Researcher: The target is a bulb-type lectin domain-containing protein from Cyanobacteriota: MATLTLKNLYCIETEDIGADEPYLRVNGSRKWSSNSLNTGEDVDLFDRNGNPLKITFSGQAVISLYDSDGNHWYDRDDFLGSWTVTNQEIGRGDQLAFFNLDGANYQLAYEVTF

The starting binder is a nanobody: QVQLQESGGGLVQAGGSLRLSCAASAALSSFNSVGWYRQAPGKERAAAAAALRRGYIWAADSVKGRFTISRDNAKNTVYLQMNSLKPEDTAVYYCAALPKGSNKFDYWGQGTQVTVSS

This is the structural model for those sequences.
Amino acid sequence: MATLTLKNLYCIETEDIGADEPYLRVNGSRKWSSNSLNTGEDVDLFDRNGNPLKITFSGQAVISLYDSDGNHWYDRDDFLGSWTVTNQEIGRGDQLAFFNLDGANYQLAYEVTF
Amino acid sequence: QVQLQESGGGLVQAGGSLRLSCAASAALSSFNSVGWYRQAPGKERAAAAAALRRGYIWAADSVKGRFTISRDNAKNTVYLQMNSLKPEDTAVYYCAALPKGSNKFDYWGQGTQVTVSS
């Protein structure tokens, strides 16, 4: 059993012209989203109650980043990449993950604890 | 192939300051991020600070407010100013660079030792 804390997301480059509407999944479950994040902007990550965004996991946690493209059934969200962490990262302090598919570039700061 | 060369490490007493330098063999604009990792004795490597494109600067919680990262694009050099040093900051500090188009730090320096005595 380990705890993943997602701390900060920085947009190095959006997927397309204009701001992205990014969201994060961990092991397939959406944990965070934003209506807008543009090139050069960052956001500190919190759950819906304003607390640190913490996810418990066993084995591994797969962090996935997407850009939401709209409300229509034919509009598919863009997959921007994934980053896998395990309990072997417990106690290493802050780490950086990067998501760079589909022309986007993002940095995620995170930590794994007990 | 990009080469990164660290300098500025050494022995310092707690409360002191050091400035690390990382000279890159390529323009800093060829990287999305240039940053500093550190590896304390018996520990795995952890991120300390990063300078990203468009002036964004990130620092780990353990060093926030004490370490400042900056860049000189004309010299292809990134600096880590370390103030209010503590014994737990003792580590080998590595410069690392994330090239455009990559999702990992592909280039690493040799490391420079920082030792903070109490």

Where do they meet?

Modeller: On target strands carrying Tyr10, Ile12, Leu96, Phe98 and Gln107, and on nearby loops. All structures and binding outcomes here are computed predictions, not measurements. Numbering is sequential along each chain.

Researcher: Binder Leu52 in CDR2 rests against target Tyr10, Ile12 and Gln107, while Ser102 in CDR3 grazes target Asn100 and Asn105. Does L52F+S102R hurt binding?

Modeller: Yes, predicted binding falls sharply. No reliable pose emerges, and neither change can be singled out.

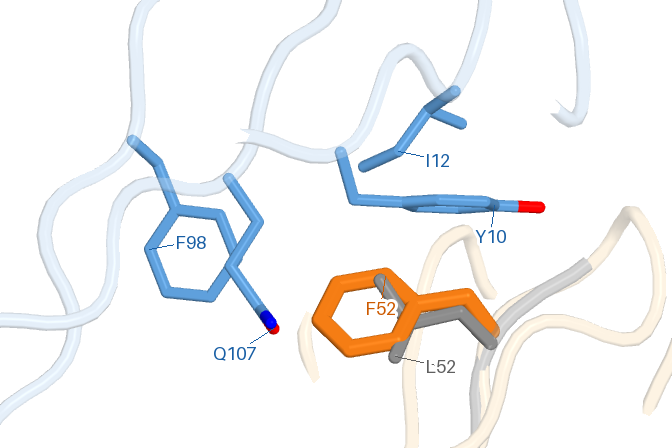
L52F overlaid on the parent's pose, with the old side chain gray, the new one orange, and target Tyr10, Ile12, Phe98 and Gln107 blue. Dashes in these pictures mark polar contacts in a single prediction; a bond that most other predictions lack is treated as absent in the text.

Researcher: Is binding diminished when that same leucine becomes tyrosine, in L52Y?

Modeller: No, it is predicted to be greatly enhanced, and this becomes the parent sequence. Tyr52 keeps leucine's partners and adds a hydrogen bond to target Gln107, so a ring with a polar tip probably suits this partly polar patch. Binder Ser102 gains a backbone hydrogen bond to target Asn105, while binder Arg53 loses its bonds to target Tyr10 and Glu13.

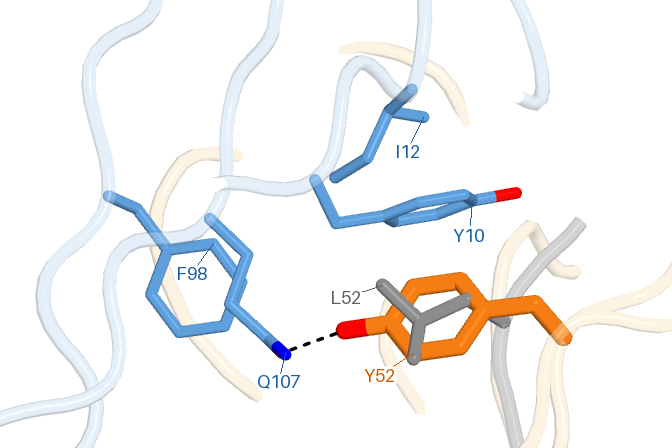
L52Y with target Tyr10, Ile12, Phe98 and Gln107.

Researcher: Binder Asn103 in CDR3 lies against target Asn100. Does N103S push affinity up or down?

Modeller: Far down in the prediction, with no dependable pose. Serine may be too short to keep that contact.

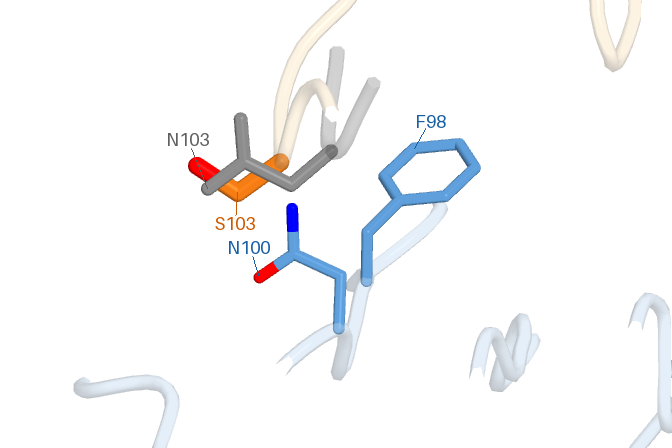
N103S with target Phe98 and Asn100.

Researcher: Binder Asn32 in CDR1 touches target Ile12, and Gly101 in CDR3 makes a backbone hydrogen bond to target Asn100. Does N32G+G101A hurt?

Modeller: Yes, modelled binding suffers badly and the placement becomes uncertain. Lost packing or a loop that needs glycine's flexibility could be responsible.

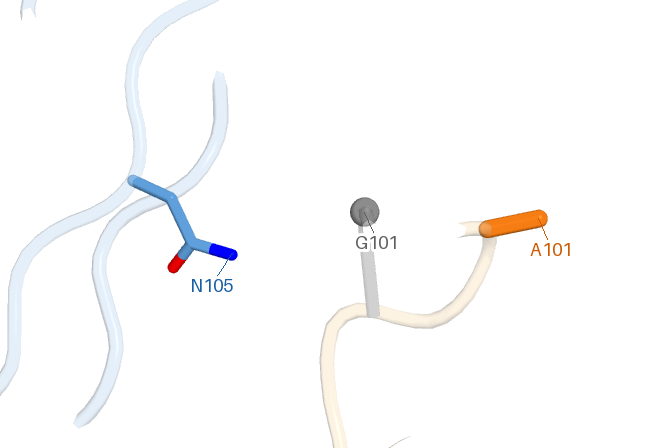
G101A overlaid on the parent's pose, with target Asn105.

Researcher: Binder Arg54 in CDR2 forms a salt bridge with target Glu13 and touches Thr39, while binder Ser102 bonds to target Asn105. Is binding diminished in R54L+S102G?

Modeller: No, predicted binding improves, and both changes join the parent sequence. Leu54 only brushes target Tyr10, Thr39 and Gly40, as Gly102 does target Phe98, Asn100 and Asn105. These contacts don't explain the gain, and neither change can take sole credit.

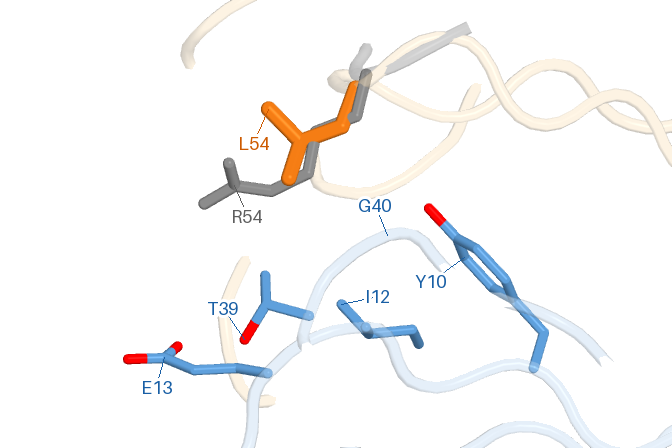
R54L with target Tyr10, Ile12, Glu13, Thr39 and Gly40.

Researcher: Binder Ser33 in CDR1 and Lys100 in CDR3 have no lasting target contacts. Which way does S33V+K100R move affinity?

Modeller: Steeply down, as computed. There is no trustworthy pose, and no lost contact to explain why.

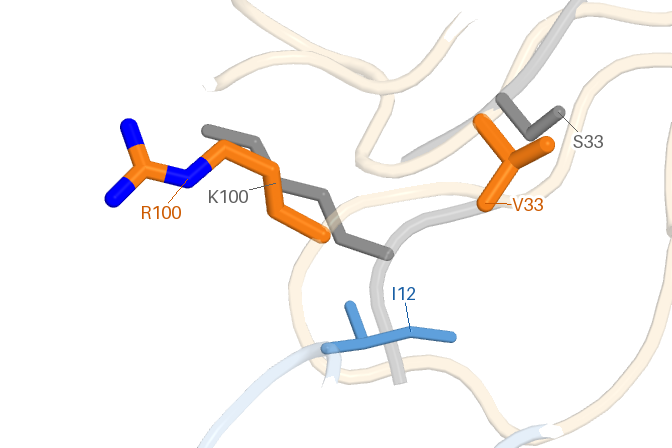
S33V+K100R with target Ile12.

Researcher: Binder Tyr56 in CDR2 hydrogen-bonds to target Asn8 and leans on target Tyr10 and Asp42. Does changing it along with Ser33, in S33V+Y56G, hurt?

Modeller: Yes, predicted binding is far weaker. Val33 reaches target Phe98, but Gly56 scarcely meets target Tyr10, and contacts shift elsewhere. Losing the ring is a plausible cause, though this pair can't establish it.

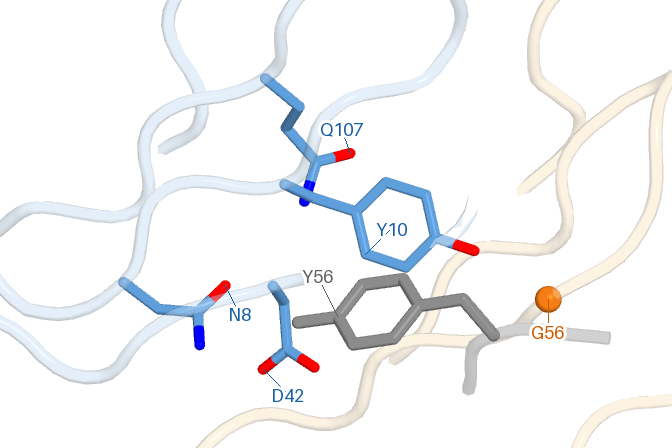
Y56G with target Asn8, Tyr10, Asp42 and Gln107.

Researcher: N32D+Y56G replaces that tyrosine and the binder asparagine beside target Ile12. Is binding diminished?

Modeller: Yes, in the prediction. Asp32 keeps the Ile12 contact and adds a hydrogen bond to target Asn105, which apparently can't make up for Gly56 merely grazing target Tyr10.

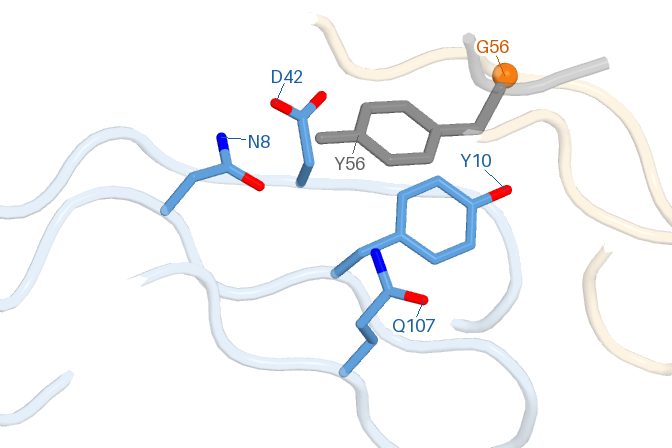
Y56G with target Asn8, Tyr10, Asp42 and Gln107.

Researcher: Does Y56G alone send affinity up or down?

Modeller: Computed affinity goes far down. The bond to target Asn8 and most of the ring's packing vanish, and backbone bonds from binder Arg45 and Ala47 to target Gln95 and Asp94 don't compensate. This isolates Tyr56 as important and suggests that N32D softens its loss.

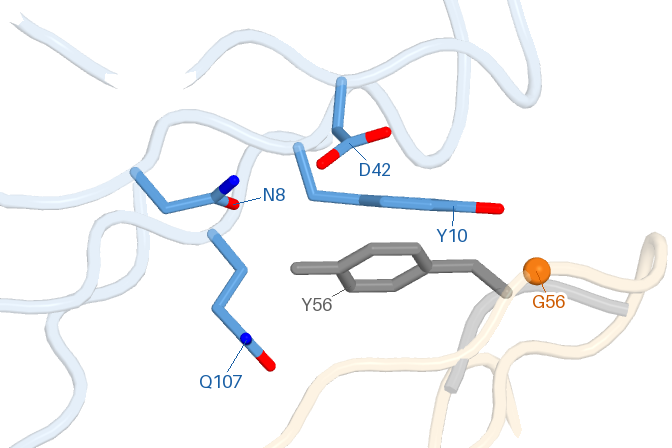
Y56G with target Asn8, Tyr10, Asp42 and Gln107.

Researcher: Y56F+N103H keeps a ring where the binder meets target Tyr10 and Asn8, and puts histidine by target Asn100. Does it hurt?

Modeller: Yes, the predicted loss is large, with no settled pose. Phenylalanine lacks the hydroxyl that probably bonds to Asn8, but histidine may also fit poorly.

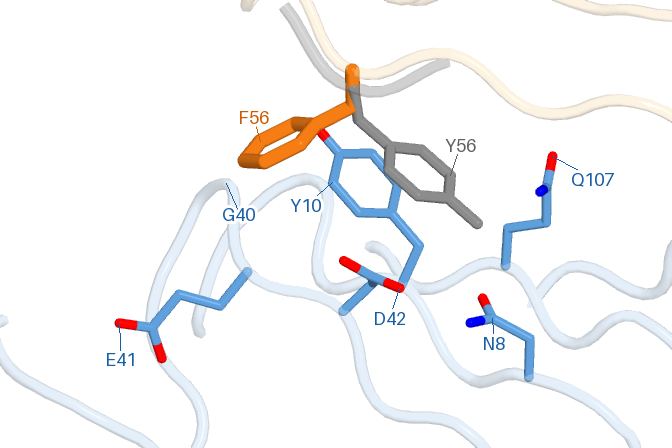
Y56F overlaid on the parent's pose, with target Asn8, Tyr10, Gly40, Glu41, Asp42 and Gln107.

Researcher: Binder Tyr52 bonds to target Gln107, and Leu98 in CDR3 sits against target Phe98. Is binding diminished in Y52F+L98A?

Modeller: Yes, heavily, as modelled, and the binder can't be placed reliably. Losing the hydroxyl, the leucine's hydrophobic contact or both could account for it.

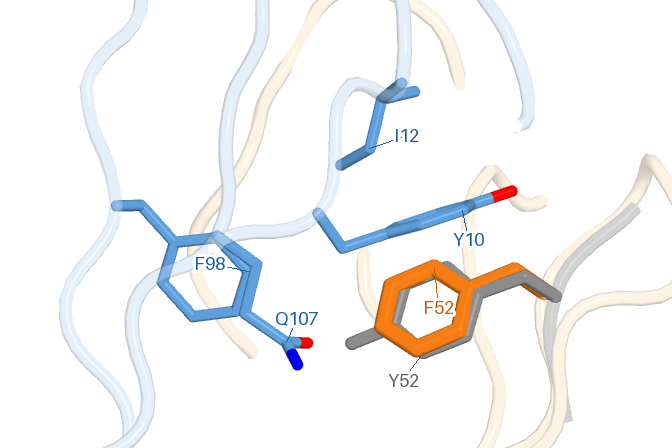
Y52F with target Tyr10, Ile12, Phe98 and Gln107.

Researcher: Binder Leu54 skims target Tyr10, Thr39 and Gly40, while binder Tyr56 covers target Tyr10 and Asp42. Does L54V+Y56R raise or lower affinity?

Modeller: It lowers predicted affinity greatly, leaving no clear pose. Arginine could in principle pair with Asp42, but may replace the ring's packing poorly. Valine's share is unknown.

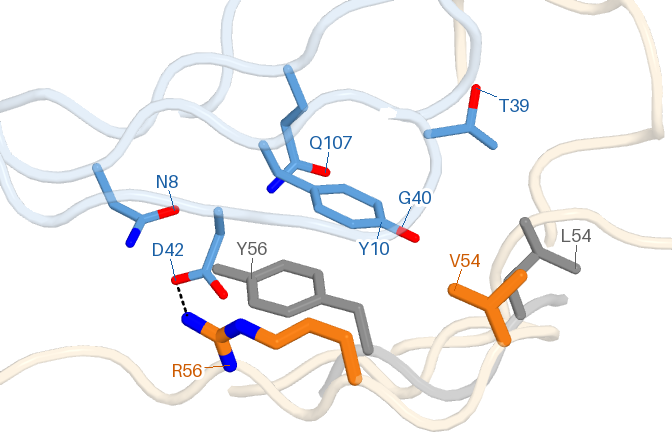
L54V+Y56R with target Asn8, Tyr10, Thr39, Gly40, Asp42 and Gln107.

Researcher: Binder Trp58 in CDR2 lies across target Asp94, Leu96 and Ala109, and binder Leu98 meets target Phe98. Does W58Y+L98V hurt?

Modeller: Yes, severely in the prediction. Tyr58 keeps those partners and adds a hydrogen bond to Asp94, but Val98 loses steady contact. Binder Tyr52 also leaves target Ile12, and binder Asp61 and Gly101 lose backbone bonds. The smaller side chains may loosen the wider interface.

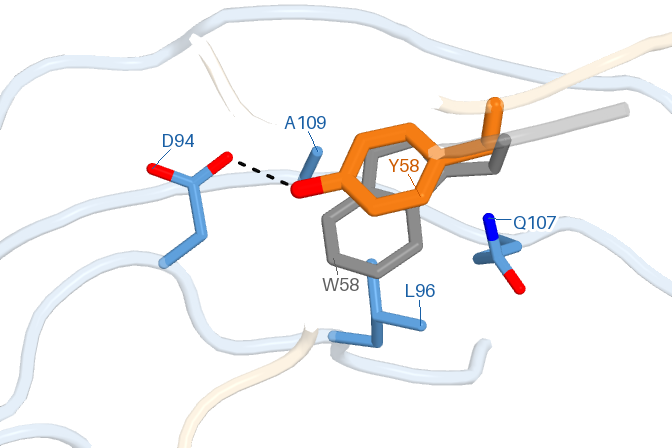
W58Y with target Asp94, Leu96, Gln107 and Ala109.

Researcher: Is binding diminished by S33V alone, given that the serine has no steady target partner?

Modeller: Yes, predicted binding is much weaker, with an uncertain pose. The contacts don't explain it, though branched valine might disturb the binder's local shape.

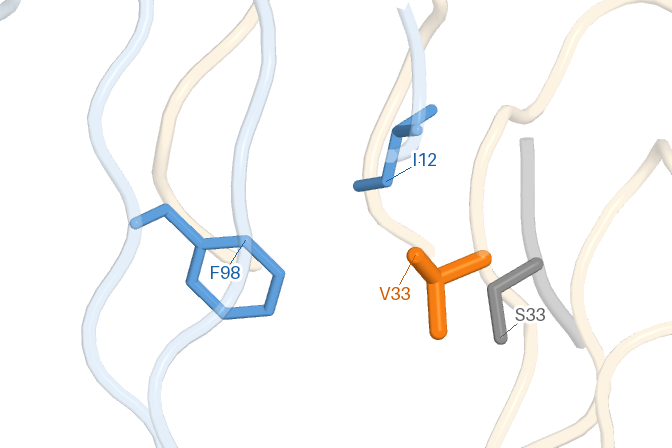
S33V with target Ile12 and Phe98.

Researcher: Y52R+G101R replaces the binder residues bonded to target Gln107 and Asn100. Is affinity pushed up or down?

Modeller: Far down, by computation, and no convincing pose remains. Long, charged side chains may suit neither the patch around target Ile12 nor the CDR3 loop, but their effects aren't separated.

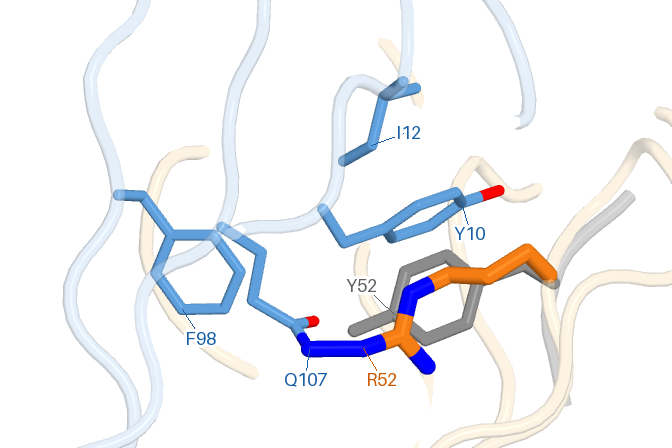
Y52R with target Tyr10, Ile12, Phe98 and Gln107.

Researcher: Binder Gly102 lightly touches target Phe98, Asn100 and Asn105, and binder Asn103 rests on that Asn100. Does G102R+N103Y hurt?

Modeller: Yes, modelled binding drops steeply, without a reliable pose. The added bulk may crowd the loop.

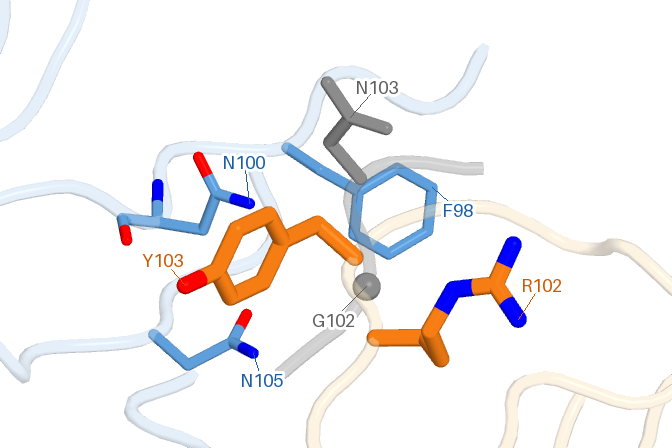
G102R+N103Y overlaid on the parent's pose, with target Phe98, Asn100 and Asn105.

Researcher: Is binding diminished when only that glycine changes, in G102R?

Modeller: Yes, though the predicted loss is smaller. Arg102 makes a backbone hydrogen bond to target Asn105, as serine does, so its side chain seems to add nothing useful. The comparison suggests that N103Y does further harm in the pair.

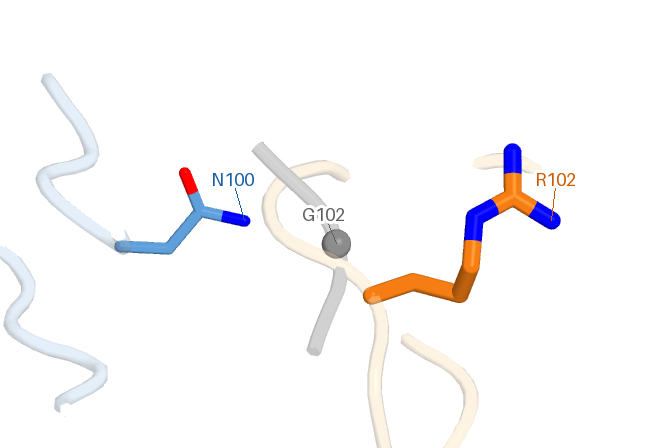
G102R with target Asn100.

Researcher: Which design comes out best overall?

Modeller: L52Y+R54L+S102G, which has a confidently modelled interface and is predicted to bind far better than the start: QVQLQESGGGLVQAGGSLRLSCAASAALSSFNSVGWYRQAPGKERAAAAAAYRLGYIWAADSVKGRFTISRDNAKNTVYLQMNSLKPEDTAVYYCAALPKGGNKFDYWGQGTQVTVSS

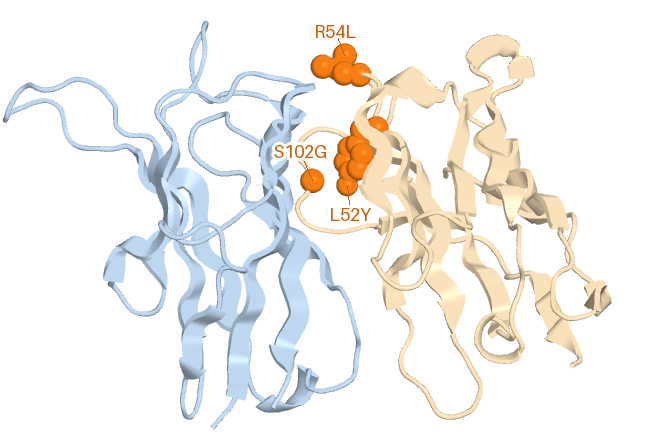
The whole final complex, with the target pale blue, the binder pale orange and the changed side chains as orange spheres.

Researcher: What does this target want from a binder?

Modeller: The predictions favor aromatic side chains in CDR2, most clearly Tyr52 against target Tyr10, Ile12 and Gln107, and Tyr56 against target Asn8, Tyr10 and Asp42. Each combines packing with a hydrogen bond. Binder Trp58 covers target Leu96, and binder Leu98 and Phe105 meet target Phe98, though no variant isolates their contributions. The framework takes part too, with binder Asp61 pairing with target Lys7.

Elsewhere in the binder, the predictions favor Leu54 together with Gly102, and keeping Ser33, Asn103 and probably Gly101. They argue against stripping the ring from position 56, putting valine at 33, shortening Asn103 to serine, or adding bulky side chains at the tip of CDR3.